# Designing a nanobody against a DUF1488 protein

The target is a DUF1488 domain-containing protein from Pseudomonadota, and the sequence may represent just one domain. The binding site is a largely helical surface with adjoining loops.

Target sequence: MVRRTHTPCAGGHDIPLSFPNGSRSYDPTRRRVRFWGYDSALEITFFVEVDALMPVDPQSEADPESAHAEAIALQAFDEGVARIREVAAAVHARRPAYSHHLTLSDF

Starting nanobody: QVQLVESGGGLVQAGDSLRLSCAASGRTSSVFLMGWFRQAPGKERERVASIITSSGSTDYADSVKGRFTISRDNAKRTLYLQMNTLKPEDTAVYYCAAWETLYPTYWGQGTQVTVSS

Predicted starting complex, target first:
């Protein structure tokens, strides 16, 4: 059985946002993970808050600038990447923009 | 849903060792991070140690480095905290915690550790 990940479409209206670039980076100052999607050739920047990825007890993070904090944030992002991309695509479809900030309320 | 149950706390004297255990049950396959926290009376809860489940990478609070060791037995789904050279300052309720992406933190009920001089 073969399953396609995208619906073929002439004219483009039903083609979802694509994520051909798997890069992501952690911003310790803003405590968020940056990633990118593409609306045809248009690059869309997304940020997802660490608090959306793992709503934490206020005492659970000791040092947001540490290598350990970065490793945790990126692992949380990678574990949830399919759901995060689904939400990103829905947010962009509802309100197209060059960048989006995803918060806990978007999930 | 993940449930966490701590054990191994007790009353000991300064210089003693204790090993805490945290048995994890439920749907644990998506847990990517586990840790130990502690809370002394009148203080905020603080991180003691953490471990990333996929890589085994660990981190420790400065106050426990060299004395405490976090480890995990995947087959038994159990997290451990080996506490050596205990000090009265280590007196606290110790909590096990687990994280699954896009879910609230899972917490155990806590186990009391009391270190007398």
């Amino acid at each position: 059985m073969v399953r396609r990940t995208h619906t073929p479409c002439a004219g483009g209206h039903d083609i979802p946002l694509s994520f051909p670039n798997g890069s992501r980076s952690y911003d310790p100052t803003r405590r968020r993970v940056r990633f990118w999607g593409y609306d045809s050739a248009l690059e869309i920047t997304f940020f997802v808050e660490v608090d959306a990825l793992m709503p934490v007890d206020p005492q659970s993070e000791a040092d947001p600038e540490s290598a350990h904090a970065e490793a945790i944030a990126l692992q949380a992002f990678d574990e949830g990447v399919a759901r995060i991309r689904e939400v990103a695509a829905a947010v962009h479809a509802r309100r197209p923009a060059y960048s989006h900030h995803l918060t806990l309320s978007d999930f | 849903q993940v449930q966490l149950v701590e054990s191994g706390g007790g009353l000991v004297q300064a210089g003693d060792s204790l090993r805490l255990s945290c048995a994890a049950s439920g749907r644990t396959s998506s847990v990517f991070l586990m840790g130990w926290f502690r809370q002394a009376p009148g203080k905020e809860r603080e991180r003691v140690a953490s471990i990333i489940t996929s890589s085994g990478s660990t981190d420790y609070a400065d106050s426990v480095k060299g004395r405490f060791t976090i480890s995990r037995d995947n087959a038994k789904r159990t997290l451990y905290l080996q506490m050596n050279t205990l000090k009265p300052e280590d007196t606290a309720v110790y909590y096990c915690a687990a994280w699954e992406t896009l879910y609230p933190t899972y917490w155990g009920q806590g186990t009391q550790v009391t270190v007398s001089s």

Each chain is numbered sequentially, without an antibody numbering scheme. All structures and binding effects are model predictions, and experiments might disagree. Every design mutates the baseline, the best binder so far, which is initially the starting nanobody.

## CDR1 and CDR2

Binder F32, in CDR1, rests against target M54, Q75, A76 and E79. What does F to Y at position 32 do?

Prediction: The design ranks far worse. It cannot be placed reliably on the target, so its contacts are unknown. The added hydroxyl may be hard to accommodate in a close-fitting site.

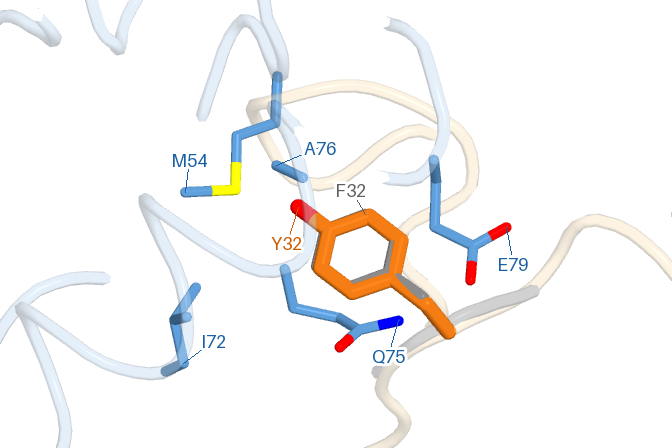
F to Y at position 32, overlaid on the baseline pose near target M54, Q75 and E79, with the old side chain gray, the new one orange and target residues blue. Here and below, any dashes link polar atoms that lie close in one sampled model; the text follows the consensus of the predictions, so the two can differ.

What if the ring touching those same residues is removed, with F to A at position 32?

Prediction: This scores far below the baseline, again with no dependable binding geometry. A methyl group probably leaves much of the ring's space empty.

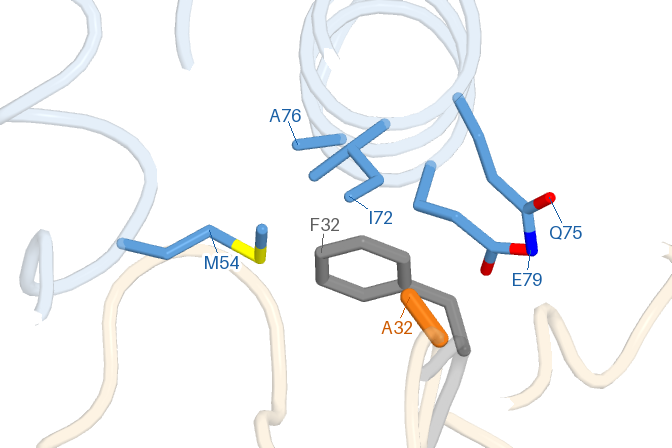
F to A at position 32, with target M54, Q75, A76 and E79.

In CDR2, binder I52 lies against target H68, A71 and I72. How does I to W at position 52 fare?

Prediction: The mutation is computed to be highly unfavorable, and the complex is uncertain. The bulky indole may not fit where a compact aliphatic group meets the helix.

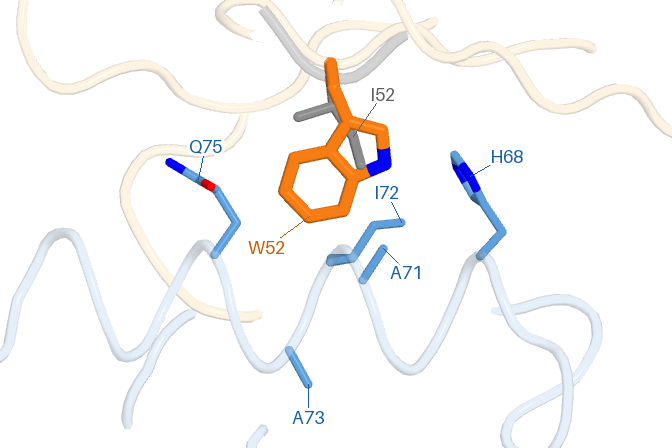
I to W at position 52, overlaid on the baseline pose near target H68, A71 and I72.

Binder F32 has the acidic target E79 among its neighbors. What follows from F to R at position 32?

Prediction: Binding is predicted to weaken greatly, and no trustworthy pose emerges. Any attraction to E79 apparently cannot make up for replacing a flat, nonpolar ring with a flexible, charged chain.

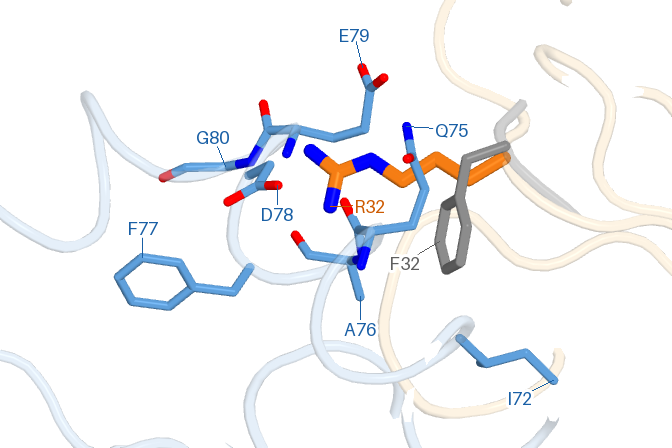
F to R at position 32, overlaid on the baseline pose near target Q75, A76 and E79.

## CDR3 and CDR1

Binder T105, in CDR3, only grazes target V56. What is the effect of T to A at position 105?

Prediction: The design ranks better and becomes the baseline. A105 makes no persistent contact with the target, so the contacts do not explain the gain. An effect on the loop's shape is possible.

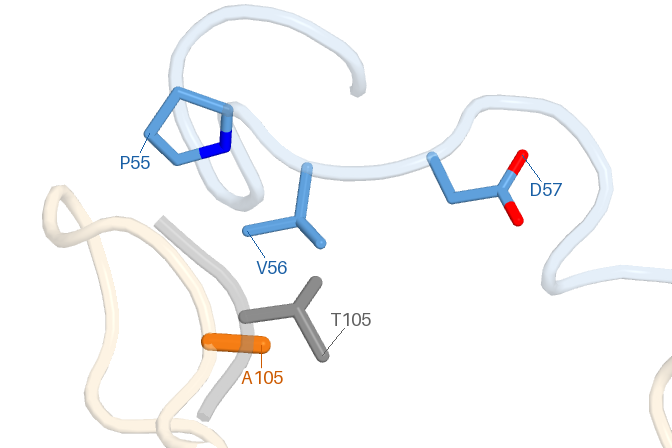
T to A at position 105, with target P55, V56 and D57.

Binder L102 touches target L53, R83 and F107, and shares a backbone-to-backbone hydrogen bond with L53. How does L to I at position 102 compare?

Prediction: It is inferior by the score. The hydrogen bond and the contacts with R83 and F107 survive, and binder T101 gains target G80, but packing against L53 is lost. Branching closer to the backbone probably fills this pocket less well.

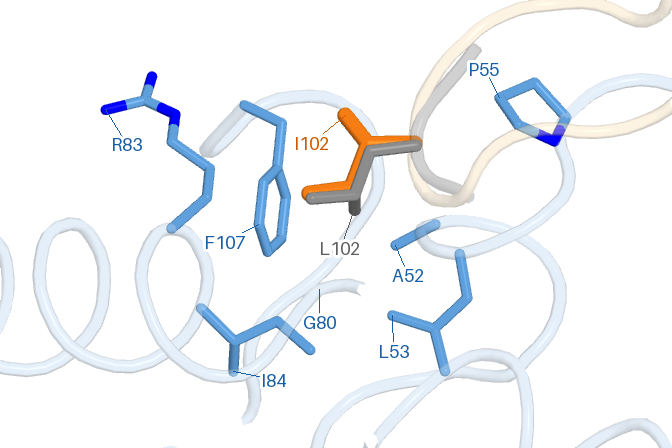
L to I at position 102, with target L53, R83 and F107.

Back in CDR1, binder L33 leans on target I72. What happens with L to I at position 33?

Prediction: The design scores far below the baseline. I33 still meets I72 and also reaches target P58, so the contacts offer no clear cause. The shifted branch might disturb the setting of neighboring binder F32.

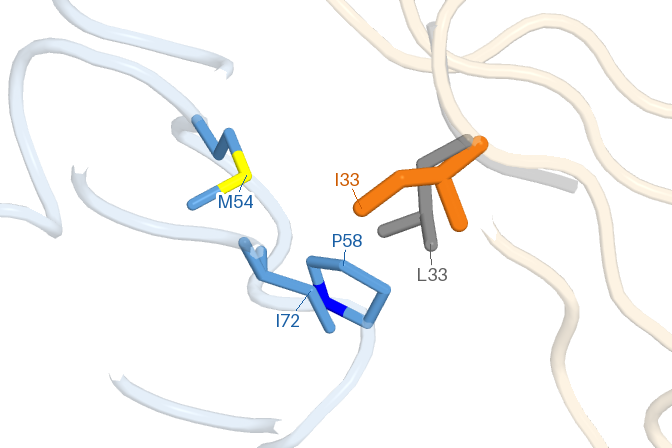
L to I at position 33, with target M54, P58 and I72.

Binder L102 remains against target L53, R83 and F107. What about L to F at position 102?

Prediction: This mutation is predicted to strengthen binding and joins A105 in the baseline. F102 keeps leucine's contacts, including the backbone hydrogen bond, and adds target G80 and I84. Elsewhere, binder I52 gains target Q75 and binder T101 gains G80. The ring likely fills the largely nonpolar pocket more completely.

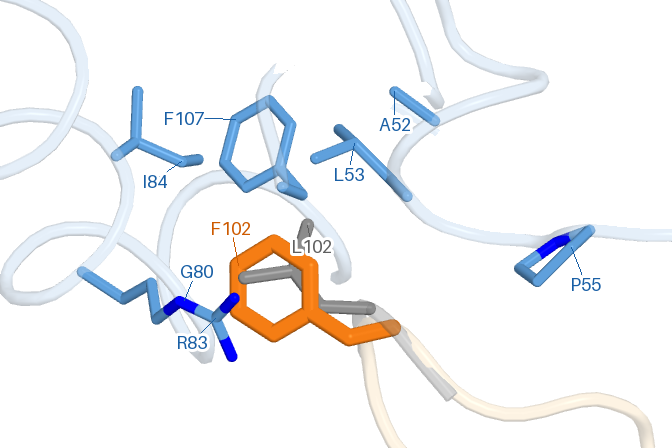
L to F at position 102, with target L53, G80, R83, I84 and F107.

Binder T101 now contacts target L53, A76 and G80, and hydrogen-bonds to the A76 backbone. What does T to P at position 101 change?

Prediction: The ranking is about level, and threonine stays. P101 sits against target E79 and G80 without the hydrogen bond. Its nonpolar ring, or the stiffer loop, may offset that loss.

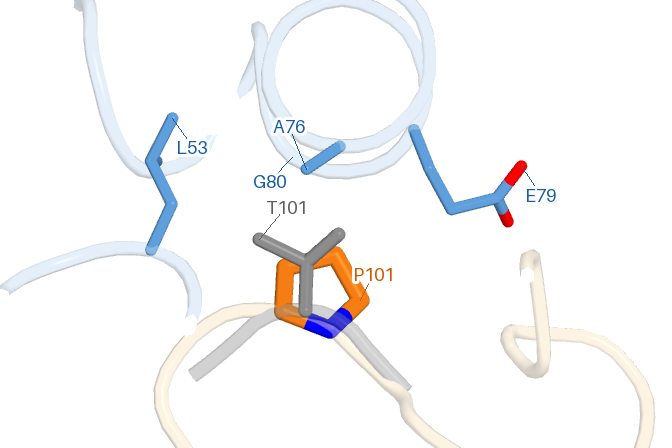
T to P at position 101, with target L53, A76, E79 and G80.

Binder F32 still spans target M54, Q75, A76 and E79. Where does F to S at position 32 land?

Prediction: It ranks far worse. S32 retains only Q75, and binder T101 loses target G80. New contacts, binder L33 with target M54 and binder F37 with target S60, suggest a shift that fails to compensate for the missing ring.

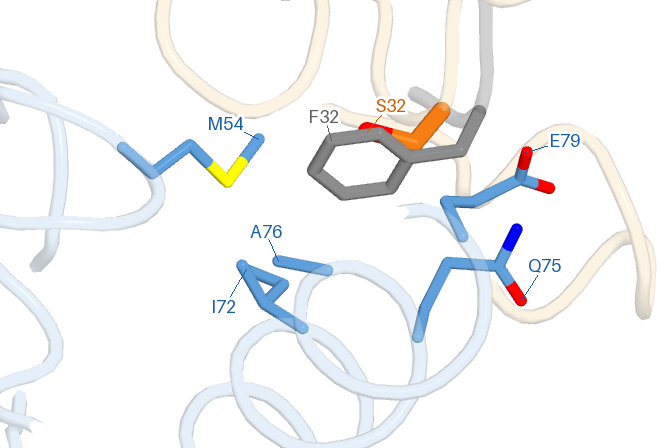
F to S at position 32, with target M54, Q75, A76 and E79.

Binder F102 is surrounded by target L53, G80, R83, I84 and F107. What comes of F to W at position 102?

Prediction: The mutation is computed to be unfavorable. W102 keeps those contacts and the backbone hydrogen bond, and adds target A52, but binder T101 loses its packing against target A76 and G80. The larger ring probably nudges its neighbor off the helix.

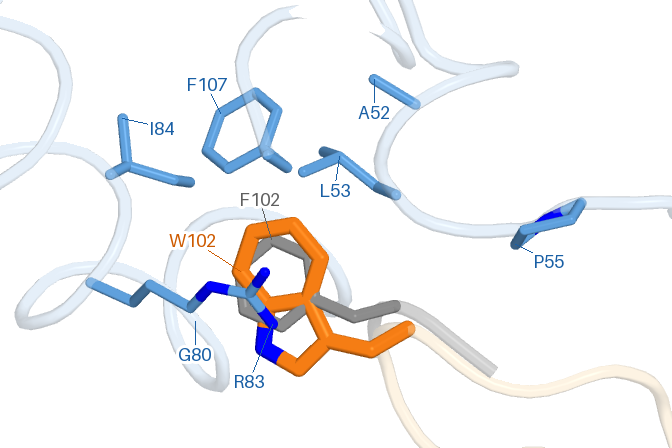
F to W at position 102, with target A52, L53, G80, R83, I84 and F107.

## The loops facing the helix

With binder F32 against target M54, Q75, A76 and E79, how does F to L at position 32 perform?

Prediction: It is far inferior by the score. L32 reaches Q75 and A76 but misses M54 and E79. Binder I52 also loses target Q75, and binder T101 loses target G80. Hydrophobicity alone seems insufficient without the ring's breadth.

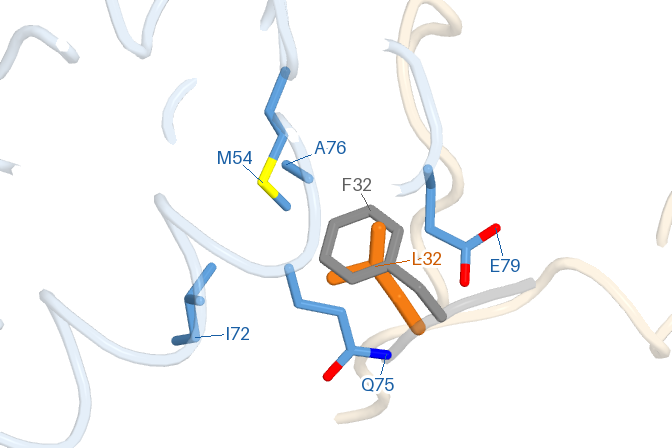
F to L at position 32, with target M54, Q75, A76 and E79.

Binder L33 makes a nonpolar contact with target I72. What results from L to Q at position 33?

Prediction: A large drop in binding strength is predicted. Q33 still touches I72, and binder F37 gains target S60, but binder W99 separates from target M54. A polar amide is probably a poor partner for isoleucine and may unsettle nearby packing.

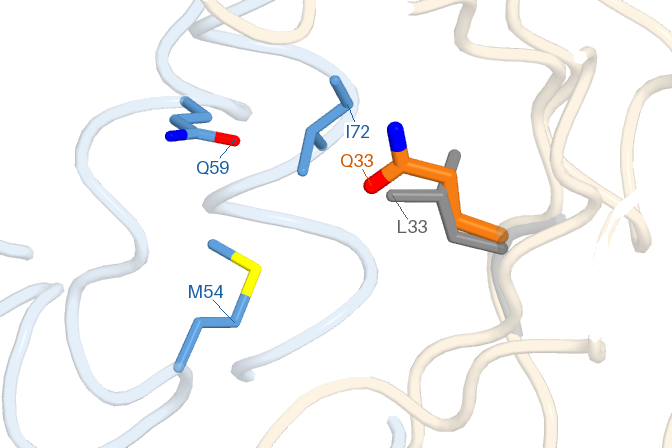
L to Q at position 33, with target M54, Q59 and I72.

Binder F32 contacts the same residues as at the start. How does F to A at position 32 fare now that the baseline carries A105 and F102?

Prediction: Once more it ranks far worse. A32 just brushes target Q75 and E79, and binder T101 loses target G80. The CDR3 mutations apparently cannot substitute for the ring.

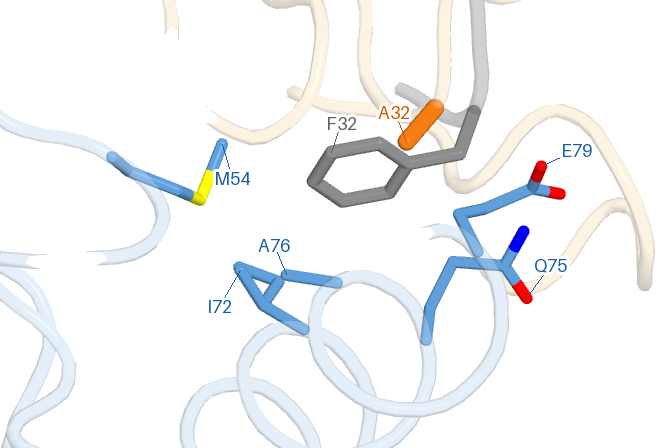
F to A at position 32, with target M54, Q75, A76 and E79.

Binder I52 covers target H68, A71, I72 and Q75. What is the outcome of I to D at position 52?

Prediction: The design falls far below the baseline in score. D52 keeps only Q75, and binder S54 loses its hydrogen bond to that target residue. A short, charged side chain likely suits the nonpolar A71 and I72 poorly.

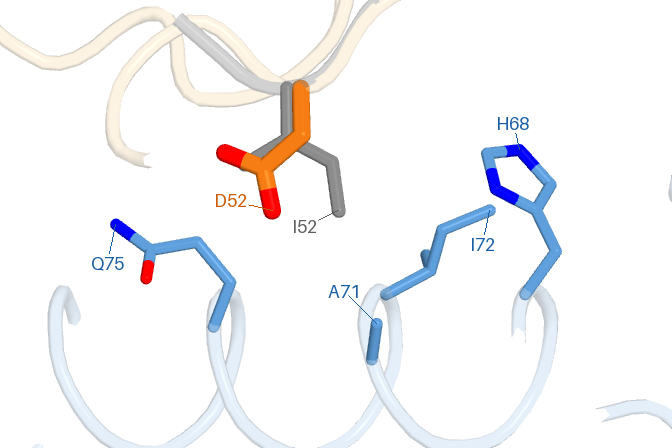
I to D at position 52, with target H68, A71, I72 and Q75.

Binder L33 still adjoins target I72. What does L to I at position 33 do with F102 present?

Prediction: It is computed to be strongly unfavorable here too. I33 keeps I72, but binder W99 loses target M54 and binder T101 loses target G80. Since glutamine also costs the W99 contact, leucine's shape may help position its neighbors.

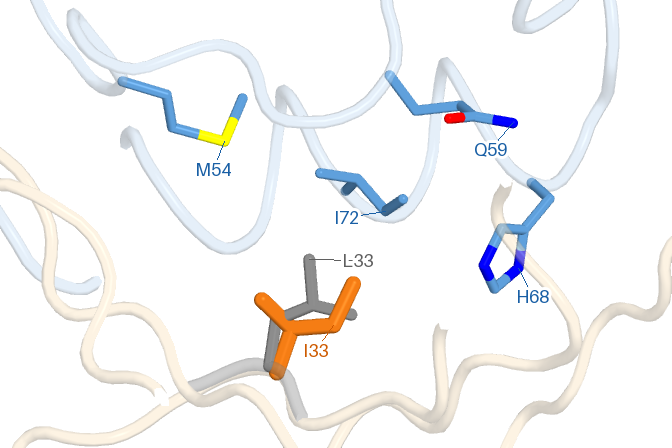
L to I at position 33, with target M54, H68 and I72.

Binder T101 touches target L53, A76 and G80 and bonds to the A76 backbone. How does T to D at position 101 rank?

Prediction: It ranks worse. D101 stays against A76 and hydrogen-bonds to the G80 backbone instead, while losing L53. Less nonpolar contact and a negative charge near target E79 could both contribute.

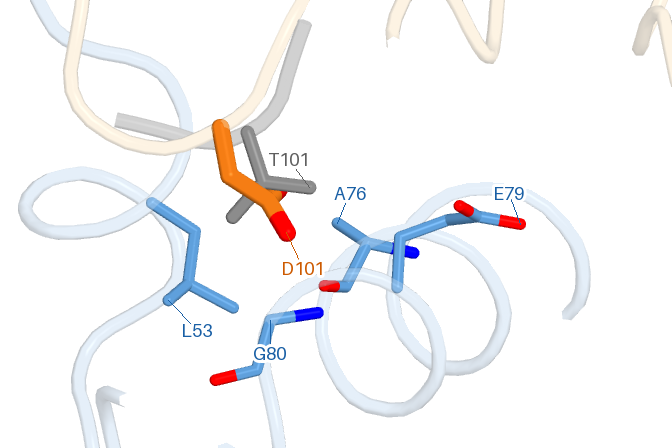
T to D at position 101, with target L53, A76, E79 and G80.

Starting from those same threonine contacts, what does T to S at position 101 bring?

Prediction: The design scores below the baseline. S101 preserves the hydrogen bond to target A76 but loses the packing against L53, A76 and G80. Taken with the proline result, this suggests that nonpolar bulk matters more here than the bond.

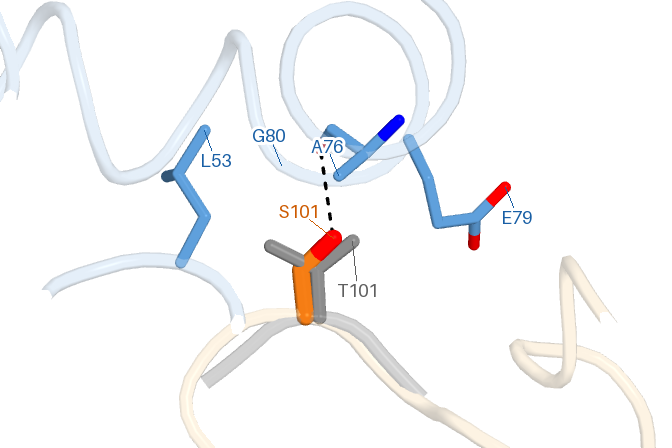
T to S at position 101, with target L53, A76, E79 and G80.

## The whole interface

The best design carries T to A at position 105 and L to F at position 102. It ranks far better than the starting nanobody, and its interface is predicted with confidence.

Final nanobody: QVQLVESGGGLVQAGDSLRLSCAASGRTSSVFLMGWFRQAPGKERERVASIITSSGSTDYADSVKGRFTISRDNAKRTLYLQMNTLKPEDTAVYYCAAWETFYPAYWGQGTQVTVSS

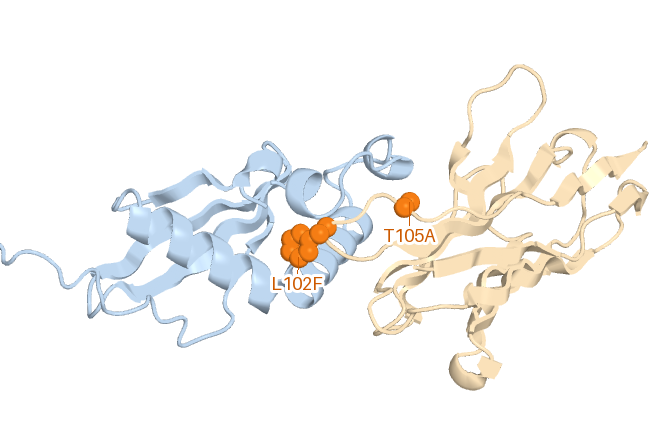
The final complex, with the target pale blue, the binder pale orange and the mutated side chains as orange spheres.

Binder S50 and D59 meet target H68, binder W99 meets target M54 and D57, and framework F37 and W107 meet target Q59 and P58, respectively. These binder positions go unmutated, so their preferences are unknown.

The predictions favor closely fitted nonpolar side chains at binder positions 32, 33, 52 and 102. Position 32 calls for phenylalanine between target M54 and the helix; smaller, charged and hydroxyl-bearing replacements all fare far worse. Position 33 favors leucine against target I72 over isoleucine or glutamine. Position 52 favors isoleucine along the helix over bulky tryptophan or charged aspartate.

In CDR3, the predictions favor phenylalanine at 102, filling the pocket of target L53, G80, R83, I84 and F107 while the backbone bonds to L53. Alanine is preferred to threonine at 105, and threonine or proline suits 101. The substitutions to avoid in this loop are serine or aspartate at 101, and isoleucine or the oversized tryptophan at 102.